The starting design was a 124-residue nanobody that sat with all three of its CDR loops against a helix-turn-helix protein from Collimonas. Residues are numbered sequentially along each chain, not by an antibody scheme.

Target sequence: MKNTDDFEKYTENANKLLDAVMARLDLKSDAALSRCLAVTPPVISKIRHGRTEIGAAMLISLHEASDLSIAELKIFLKSDGVSRMCDS

Starting nanobody: QVQLVESGGGLVQAGGSLRLSCAASGRDVPVLAQGWFRQAPGKEREFVAAIIWILRDTYYADSVKGRFTISRDNAKNTVYLQMNSLKPEDTAVYYCAATLDHDKVERIEGYDYWGQGTQVTVSS

Here is the predicted structure of the unmutated complex.
Amino acid sequence: MKNTDDFEKYTENANKLLDAVMARLDLKSDAALSRCLAVTPPVISKIRHGRTEIGAAMLISLHEASDLSIAELKIFLKSDGVSRMCDS
Amino acid sequence: QVQLVESGGGLVQAGGSLRLSCAASGRDVPVLAQGWFRQAPGKEREFVAAIIWILRDTYYADSVKGRFTISRDNAKNTVYLQMNSLKPEDTAVYYCAATLDHDKVERIEGYDYWGQGTQVTVSS
């Protein structure tokens, strides 16, 4: 059995983050967001539907497109207070 | 880790305004949400307002909606509580709080860091 609650929470957080970045940048659609982040629209759709996580390249694109730090983005996506700051 | 310093409290006449400030400092640990709580003598600490920066979401207790506004200056890492139309029942010690989470922002147990508080007294 997988930690279904953790992945569903991650997906919820990811959707909130994408919507917040769109609002900050006055982007009106996922298509506009995908162009801004230099990804294809299916990538955004997969993230929104819990099929994939936001990868490192996209995290950097989110950081570069906004004034949000990588640390803020990572902690927001994991929101349950668990941190592995020294992993790796 | 995170240190919170409140300022801006004081004595004000009913109907008046005050602006509280909460400066957050510390390591490079980002704070995801900040809130204000208050405690009147003989009462439990209660929620007043909160903000989540990334979402730009704000939350208010019913008793202060329309009168209080929470905002953040990202450059100064400072959160403000603008309190207008103050009433004697707003008299309390006001506490700034912060968390590394963005859930449960209206609940005391959702916050990891607390300031020492600033007194607000509203006279009739």

All structures and effects on binding described here were computed, and none was measured in a laboratory.

In CDR1, Pro30 and Leu32 covered a helical stretch of the target running from Ala71 to Phe76. In CDR2, Ile54 and Leu55 also met the target's Phe76, while the backbone at Trp53 and Ile54 hydrogen-bonded to its Arg24. From CDR3, His102 lay against Phe76 and Asp103 formed a salt bridge with the target's Lys9.

The first mutant changed Pro30 to Tyr and Leu55 to Tyr. The proline had rested on the target's Ala71, Glu72 and Ile75, and the leucine on its Lys16 and Phe76. This mutant was predicted to bind far worse than the start and could not be placed reliably. One or both aromatic rings may have been too bulky.

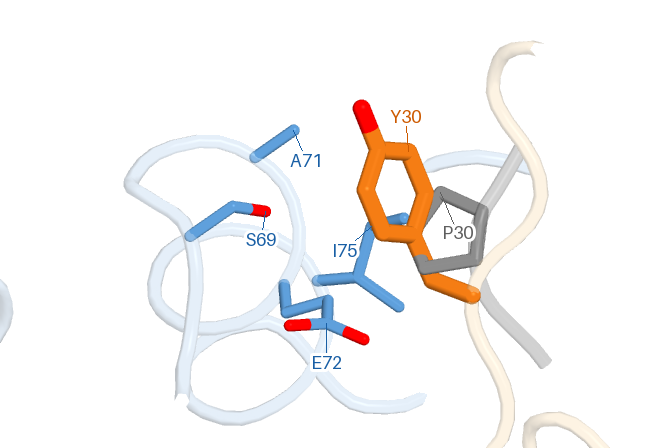
Pro30 to Tyr near the target's Ala71, Glu72 and Ile75, with the old side chain gray, the new one orange and target residues blue. Each close-up shows one of several predicted models, with close polar atoms joined by dashes; a bond that most other predictions lack is treated as absent in the text.

The second mutant combined Ile54 to Leu, Leu55 to Glu and Leu100 to Trp. Ile54 had lain against the target's Leu68, Glu72 and Phe76, beside Leu55, whereas Leu100 in CDR3 only grazed Ile75. Predicted binding was much worse, with no dependable arrangement of the complex. Putting a carboxylate against Phe76 could have been costly, though the other substitutions may have contributed.

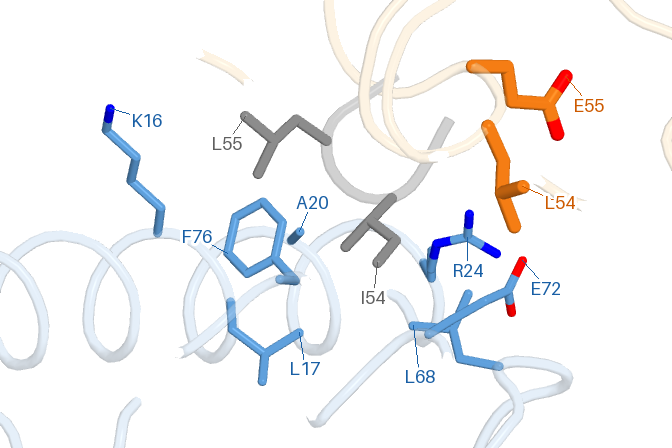
Ile54 to Leu and Leu55 to Glu, with the target's Lys16, Leu68 and Phe76.

Next came Pro30 to Val, at the contact with the target's Ala71, Glu72 and Ile75, and Gly110 to Ile, at a CDR3 position with no lasting contact. The mutant was predicted to bind better and became the best design so far. Val30 kept the proline's partners, Ile110 brushed the target's Arg84, and the nanobody's Trp53 gained a hydrogen bond to Glu72. A compact nonpolar valine plausibly suited this patch, but either substitution could have supplied the gain.

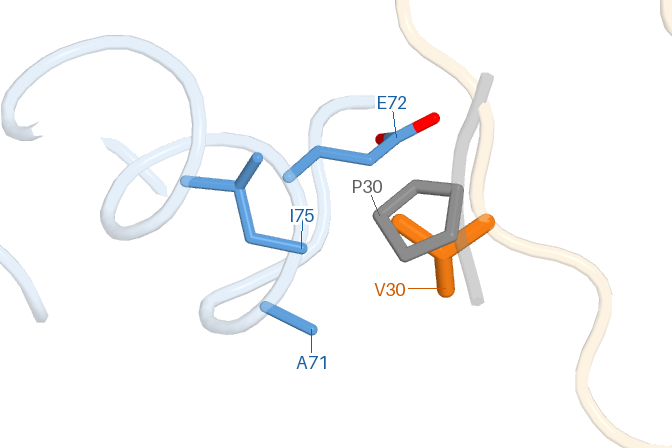
Pro30 to Val beside the target's Ala71, Glu72 and Ile75.

On this background, the fourth mutant introduced Leu32 to Phe, Thr99 to Asp and Asp112 to Val. Leu32 had covered the target's Ile75 and Phe76; in CDR3, Thr99 had skimmed its Arg84 and Asp112 had formed a salt bridge with that arginine. The model predicted far worse binding and settled on no clear orientation. Crowding at position 32 and removal of the charge pair were both possible causes.

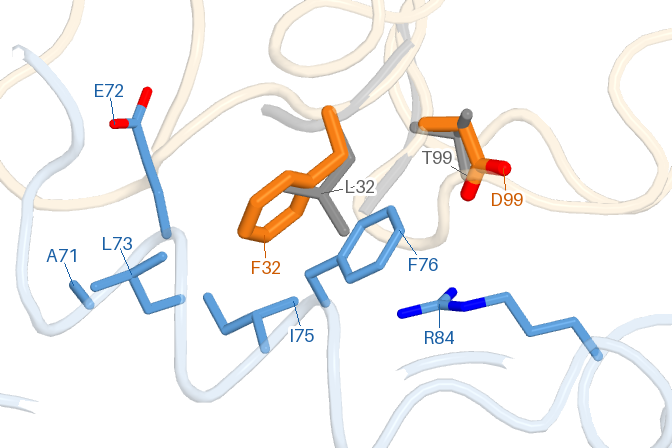
Leu32 to Phe and Thr99 to Asp, with the target's Ile75, Phe76 and Arg84.

The fifth mutant carried Ile54 to Leu, His102 to Asn and Asp112 to Gln. Ile54 and His102 had both touched the target's Phe76, the histidine also hydrogen-bonding to its backbone, and Asp112 had paired with Arg84. It too was predicted to bind much worse, and its position was uncertain. Leucine branches differently from isoleucine and asparagine lacks a ring, so the fit around Phe76 may have suffered.

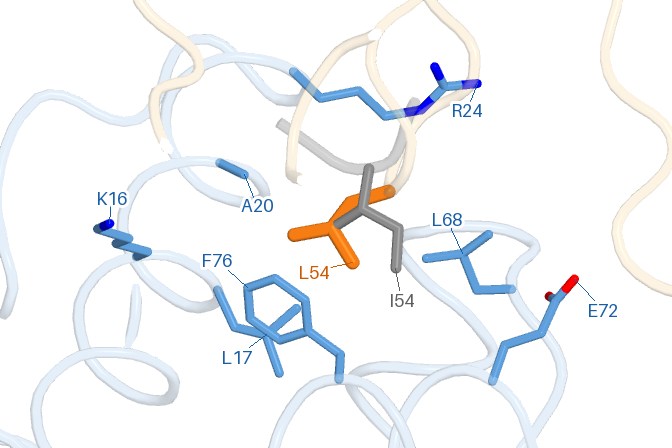
Ile54 to Leu among the target's Arg24, Leu68, Glu72 and Phe76.

In the sixth mutant, Leu55 to Met altered the contact with the target's Lys16 and Phe76, and Asp103 to Ser replaced the partner of its Lys9. The prediction was for worse binding. Met55 retained the leucine's contacts, but Ser103 came only marginally into contact with Lys9 and Gly81. The missing salt bridge was the likelier explanation, although it was not tested alone.

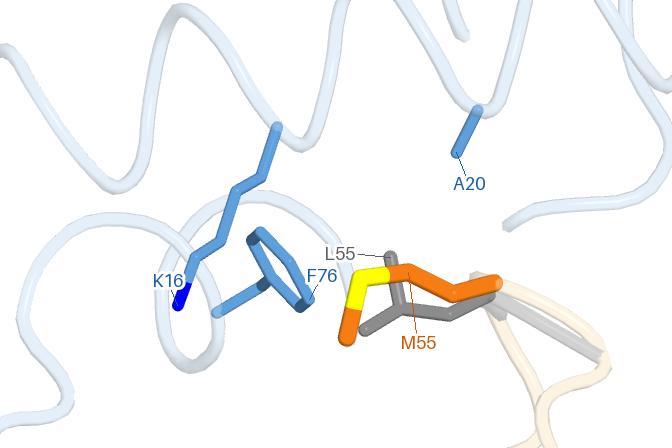
Leu55 to Met beside the target's Lys16, Ala20 and Phe76.

The seventh mutant changed Arg56 to Glu, Arg107 to Leu and Ile110 to Asp. Arg56 had lain against the target's Arg24 despite their shared positive charge, Arg107 had no regular partner, and Ile110 had grazed Arg84. This combination was predicted to bind worse. Glu56 scarcely reached Arg24 and formed no salt bridge, positions 107 and 110 made no lasting contact, and Trp53 lost its hydrogen bond to Glu72. The charge reversal seemed to have given up packing without gaining an ion pair.

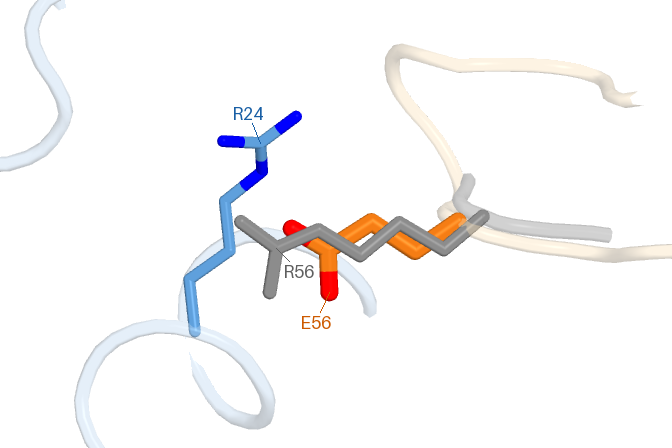
Arg56 to Glu next to the target's Arg24.

The eighth mutant paired Trp53 to Thr with Asp103 to Gln. The tryptophan had leaned on the target's Arg24 and Leu68 and hydrogen-bonded to Glu72, while the aspartate had bridged to Lys9. Binding was predicted to be far worse, and no trustworthy complex emerged. Neutral glutamine could not reproduce the salt bridge, but that effect could not be separated from the change at position 53.

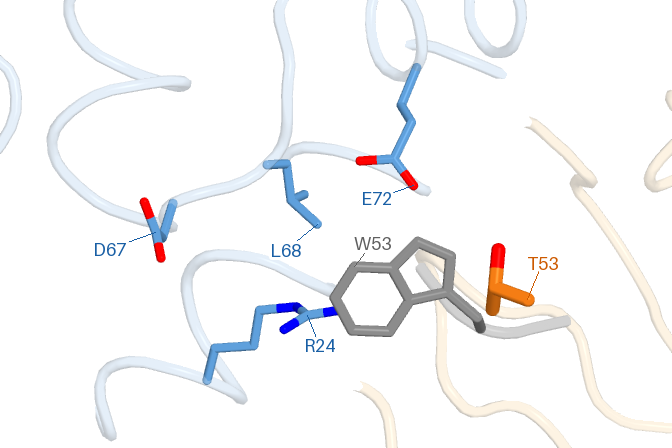
Trp53 to Thr with the target's Arg24, Leu68 and Glu72.

Ile54 to Gly and Leu55 to Phe made up the ninth mutant. Between them, the old residues had covered the target's Lys16, Leu68, Glu72 and Phe76. The pair was predicted to bind much worse and could not be docked with confidence. Glycine presumably left a gap and loosened the loop, which a larger neighbour did not remedy.

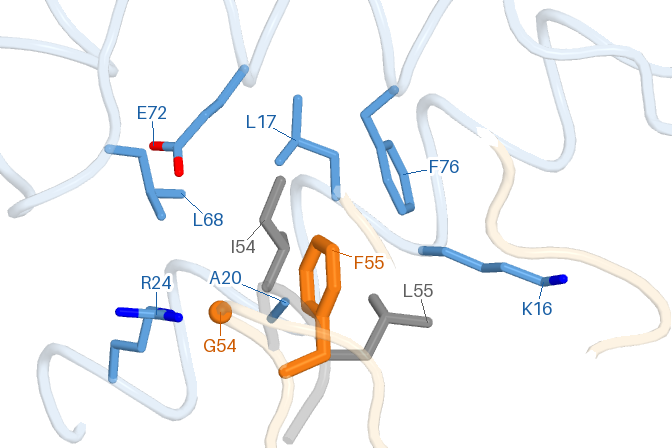
Ile54 to Gly and Leu55 to Phe, with the target's Lys16, Leu68 and Phe76.

The tenth mutant comprised Ile52 to Val, Asp101 to Arg and Lys104 to Asn. Of these, only Asp101 had a steady contact, a hydrogen bond to the target's Ser79. Better binding was predicted, and all three substitutions passed into the best design so far. Arg101 lightly touched Ser79 and Asp80, while Val52 and Asn104 stayed clear of the target. A positive charge may have suited the neighbourhood of Asp80 better than a negative one, but the contacts did not clearly explain the gain.

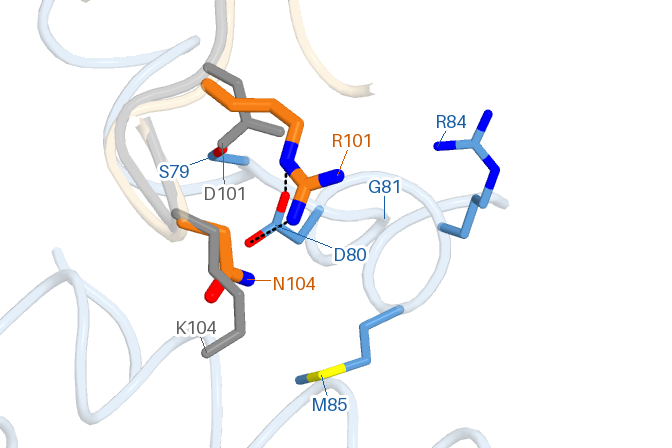
Asp101 to Arg and Lys104 to Asn near the target's Ser79, Asp80 and Gly81.

The eleventh mutant brought together Ile54 to Thr, Leu100 to Phe, Arg101 to Met and Asp103 to Gly. Ile54 had rested on the target's Leu68 and Phe76, and Asp103 had paired with Lys9; Leu100 and Arg101 made only glancing contacts around Ser79. It was predicted to bind far worse, with no reliable placement. Making a nonpolar contact polar while deleting a salt bridge probably accounted for much of this.

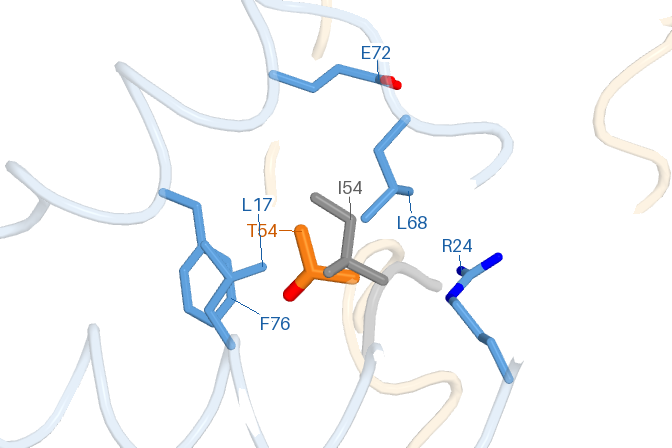
Ile54 to Thr among the target's Arg24, Leu68 and Phe76.

The twelfth mutant had Ile54 to Val, Leu55 to Thr, Leu100 to Ile and Arg101 to Trp. The first two positions had met the target's Leu68, Lys16 and Phe76, and the others had skirted Ile75, Ser79 and Asp80. Predicted binding was again much worse. Val54 kept its partners, but Thr55 lost Lys16. Ile100 reached the target's Arg84, Trp101 spread over Ser79 to Gly81 and Arg84, and Asp112 gained a salt bridge with that arginine. These additional loop contacts apparently did not compensate for smaller side chains beside Phe76.

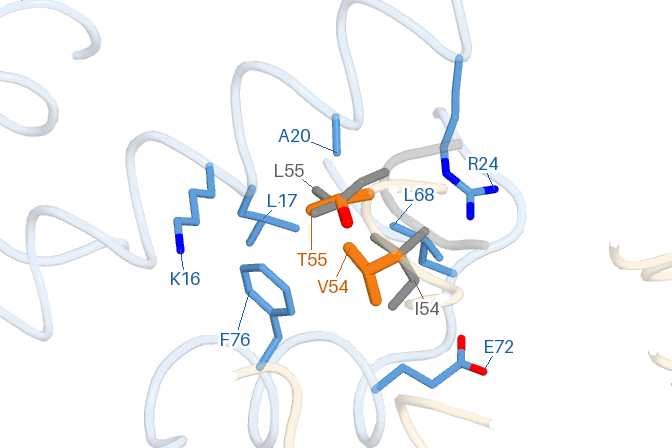
Ile54 to Val and Leu55 to Thr, with the target's Lys16, Leu68 and Phe76.

The thirteenth mutant changed His102 to Gln and Asp103 to Asn. By now the histidine lay against the target's Asn13 and Phe76, hydrogen-bonding to the former and to the backbone of the latter, and the aspartate still paired with Lys9. The model found no convincing complex and predicted far worse binding. Amides can form hydrogen bonds, but these offered neither a ring nor a negative charge, and either loss may have mattered.

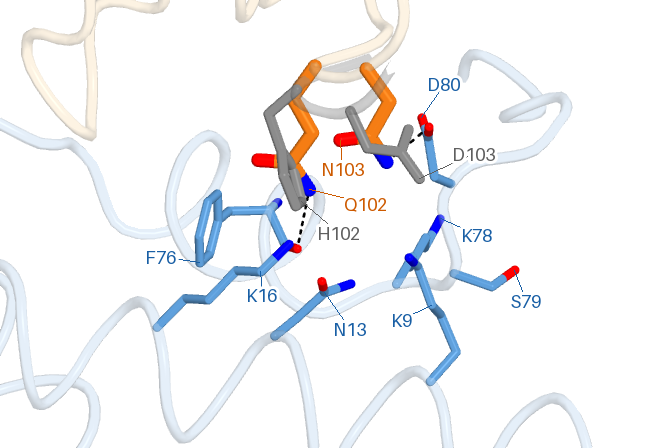
His102 to Gln and Asp103 to Asn, with the target's Lys9, Asn13 and Phe76.

In the fourteenth mutant, Leu32 to Phe and Ile54 to Thr altered the contacts with the target's Ile75, Leu68 and Phe76, while Leu100 to Ile and Arg101 to Gln altered light contacts near Ser79. It was predicted to bind much worse, and its orientation remained unresolved. Added bulk and added polarity beside Phe76 were the likeliest causes.

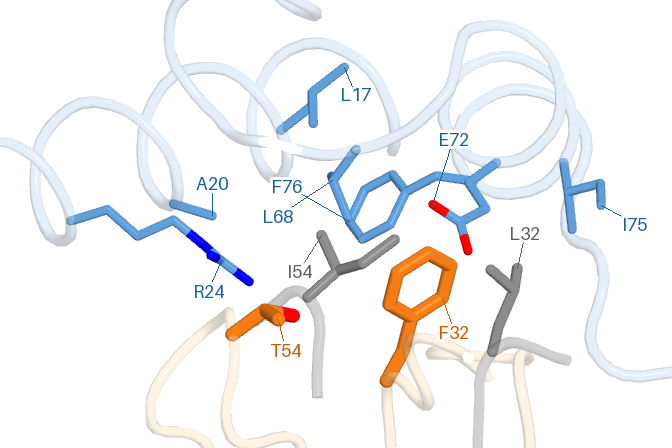
Ile54 to Thr and Leu32 to Phe, with the target's Leu68, Ile75 and Phe76.

The fifteenth mutant combined Gln34 to Asp, Trp53 to Asp, Leu100 to Gln and Arg101 to Lys. Gln34 had no consistent contact, Trp53 had lain on the target's Arg24, Leu68 and Glu72, and the CDR3 pair had grazed Ile75, Ser79 and Asp80. The set was predicted to bind better and was carried forward whole as the best design so far. Asp53 gave up the ring's packing but kept the backbone hydrogen bond to Arg24. Asp34 made no regular contact, and Gln100 and Lys101 remained peripheral. A negative charge near Arg24 may have helped, although no salt bridge appeared and no substitution was isolated.

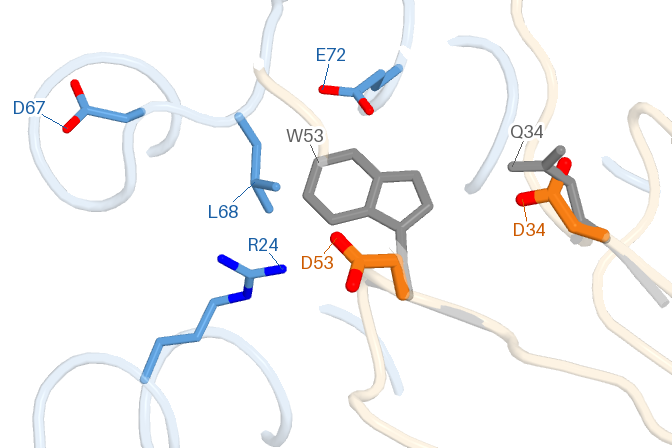
Trp53 to Asp and Gln34 to Asp, with the target's Arg24, Leu68 and Glu72.

The sixteenth mutant joined Asp103 to Gly with Glu109 to Tyr. Asp103 now bridged to the target's Lys9 and Lys16, despite the nearby Glu12, whereas Glu109 had no steady partner. Far worse binding was predicted, and the nanobody could not be positioned reliably. Since only Asp103 had engaged the target, losing its charge was the probable cause.

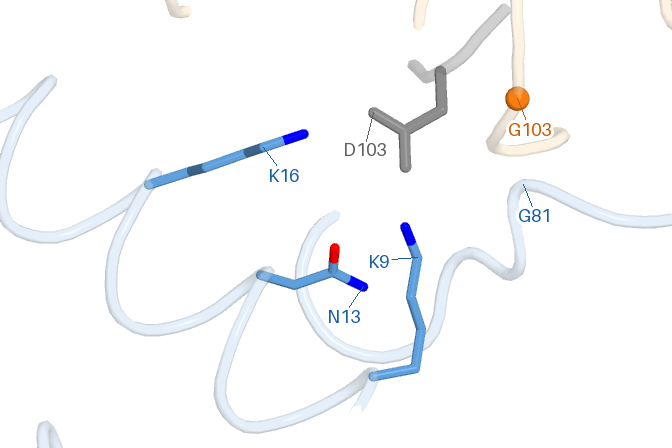
Asp103 to Gly near the target's Lys9, Asn13 and Lys16.

The seventeenth mutant carried Asp53 to Trp, Asn104 to Thr and Glu109 to Trp. The backbone of Asp53 had bonded to the target's Arg24, Asn104 had brushed Gly81, and Glu109 had no regular contact. It was predicted to bind much worse, and it sat differently. Trp53 now met the target's Phe76 and Arg84, Trp109 lay on Ala23, and Thr104 grazed Lys28. Earlier designs had accommodated Trp53, so the shift may have reflected the second tryptophan or the altered background.

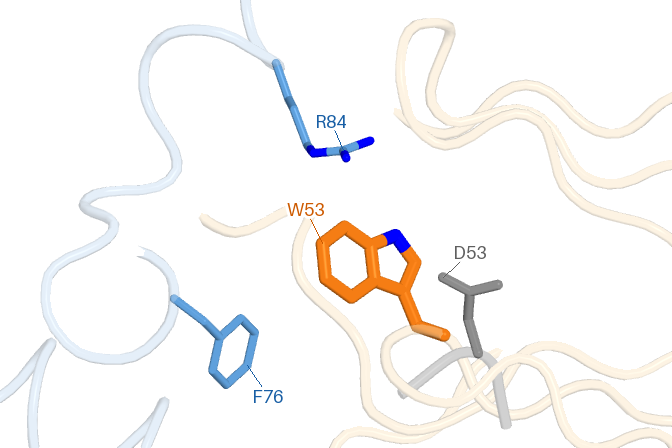
Asp53 to Trp with the target's Phe76 and Arg84.

The eighteenth mutant changed Leu32 to Ile, Asp53 to Trp and His102 to Gly. The old residues had respectively touched the target's Ile75 and Phe76, its Arg24, and its Asn13 and Phe76. The prediction was for far worse binding, without a credible placement. Deleting the histidine side chain while reshaping another contact with Phe76 was a plausible reason.

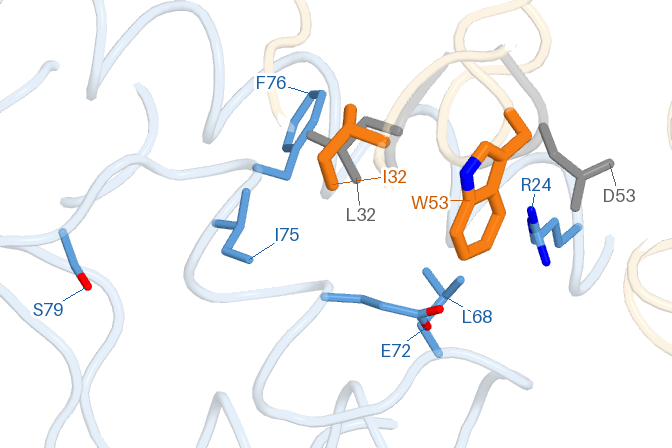
Leu32 to Ile and Asp53 to Trp, with the target's Arg24, Ile75 and Phe76.

The fifteenth mutant was therefore the best design overall. It was predicted to bind far better than the start, although the modelled interface was only moderately confident. It carried Val30, Asp34, Val52, Asp53, Gln100, Lys101, Asn104 and Ile110 in place of the original residues.

Final nanobody: QVQLVESGGGLVQAGGSLRLSCAASGRDVVVLADGWFRQAPGKEREFVAAIVDILRDTYYADSVKGRFTISRDNAKNTVYLQMNSLKPEDTAVYYCAATQKHDNVERIEIYDYWGQGTQVTVSS

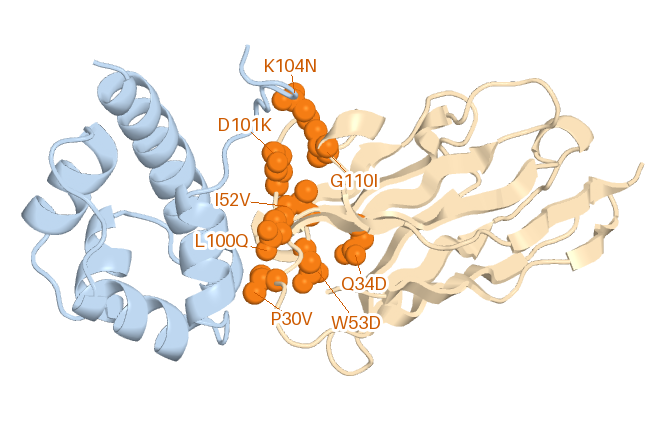
The final complex, with the target pale blue, the nanobody pale orange and side chains that differ from the start as orange spheres.

For this target, the predictions favored close nonpolar packing around Phe76 and the neighbouring Ile75 and Leu68. The nanobody supplied it through Leu32, Ile54 and Leu55, with a compact valine at position 30. His102 added a ring against Phe76 and hydrogen bonds to its backbone and to Asn13, while Asp103 provided a negative charge for the target's Lys9 and Lys16. The target's Arg24 was held by the backbone at positions 53 and 54, and needed no large side chain at 53.

The predictions argued against enlarging, shrinking or adding polarity to the aliphatic trio, replacing His102, or neutralising Asp103. Every mutant altering one of these five positions was predicted to bind worse, even with conservative replacements, though always alongside other substitutions. Neither reversing the charge of Arg56 nor adding bulk against the target's loop near Asp80 brought a predicted gain in the combinations tried. The favored designs left those five residues intact and varied the positions around them.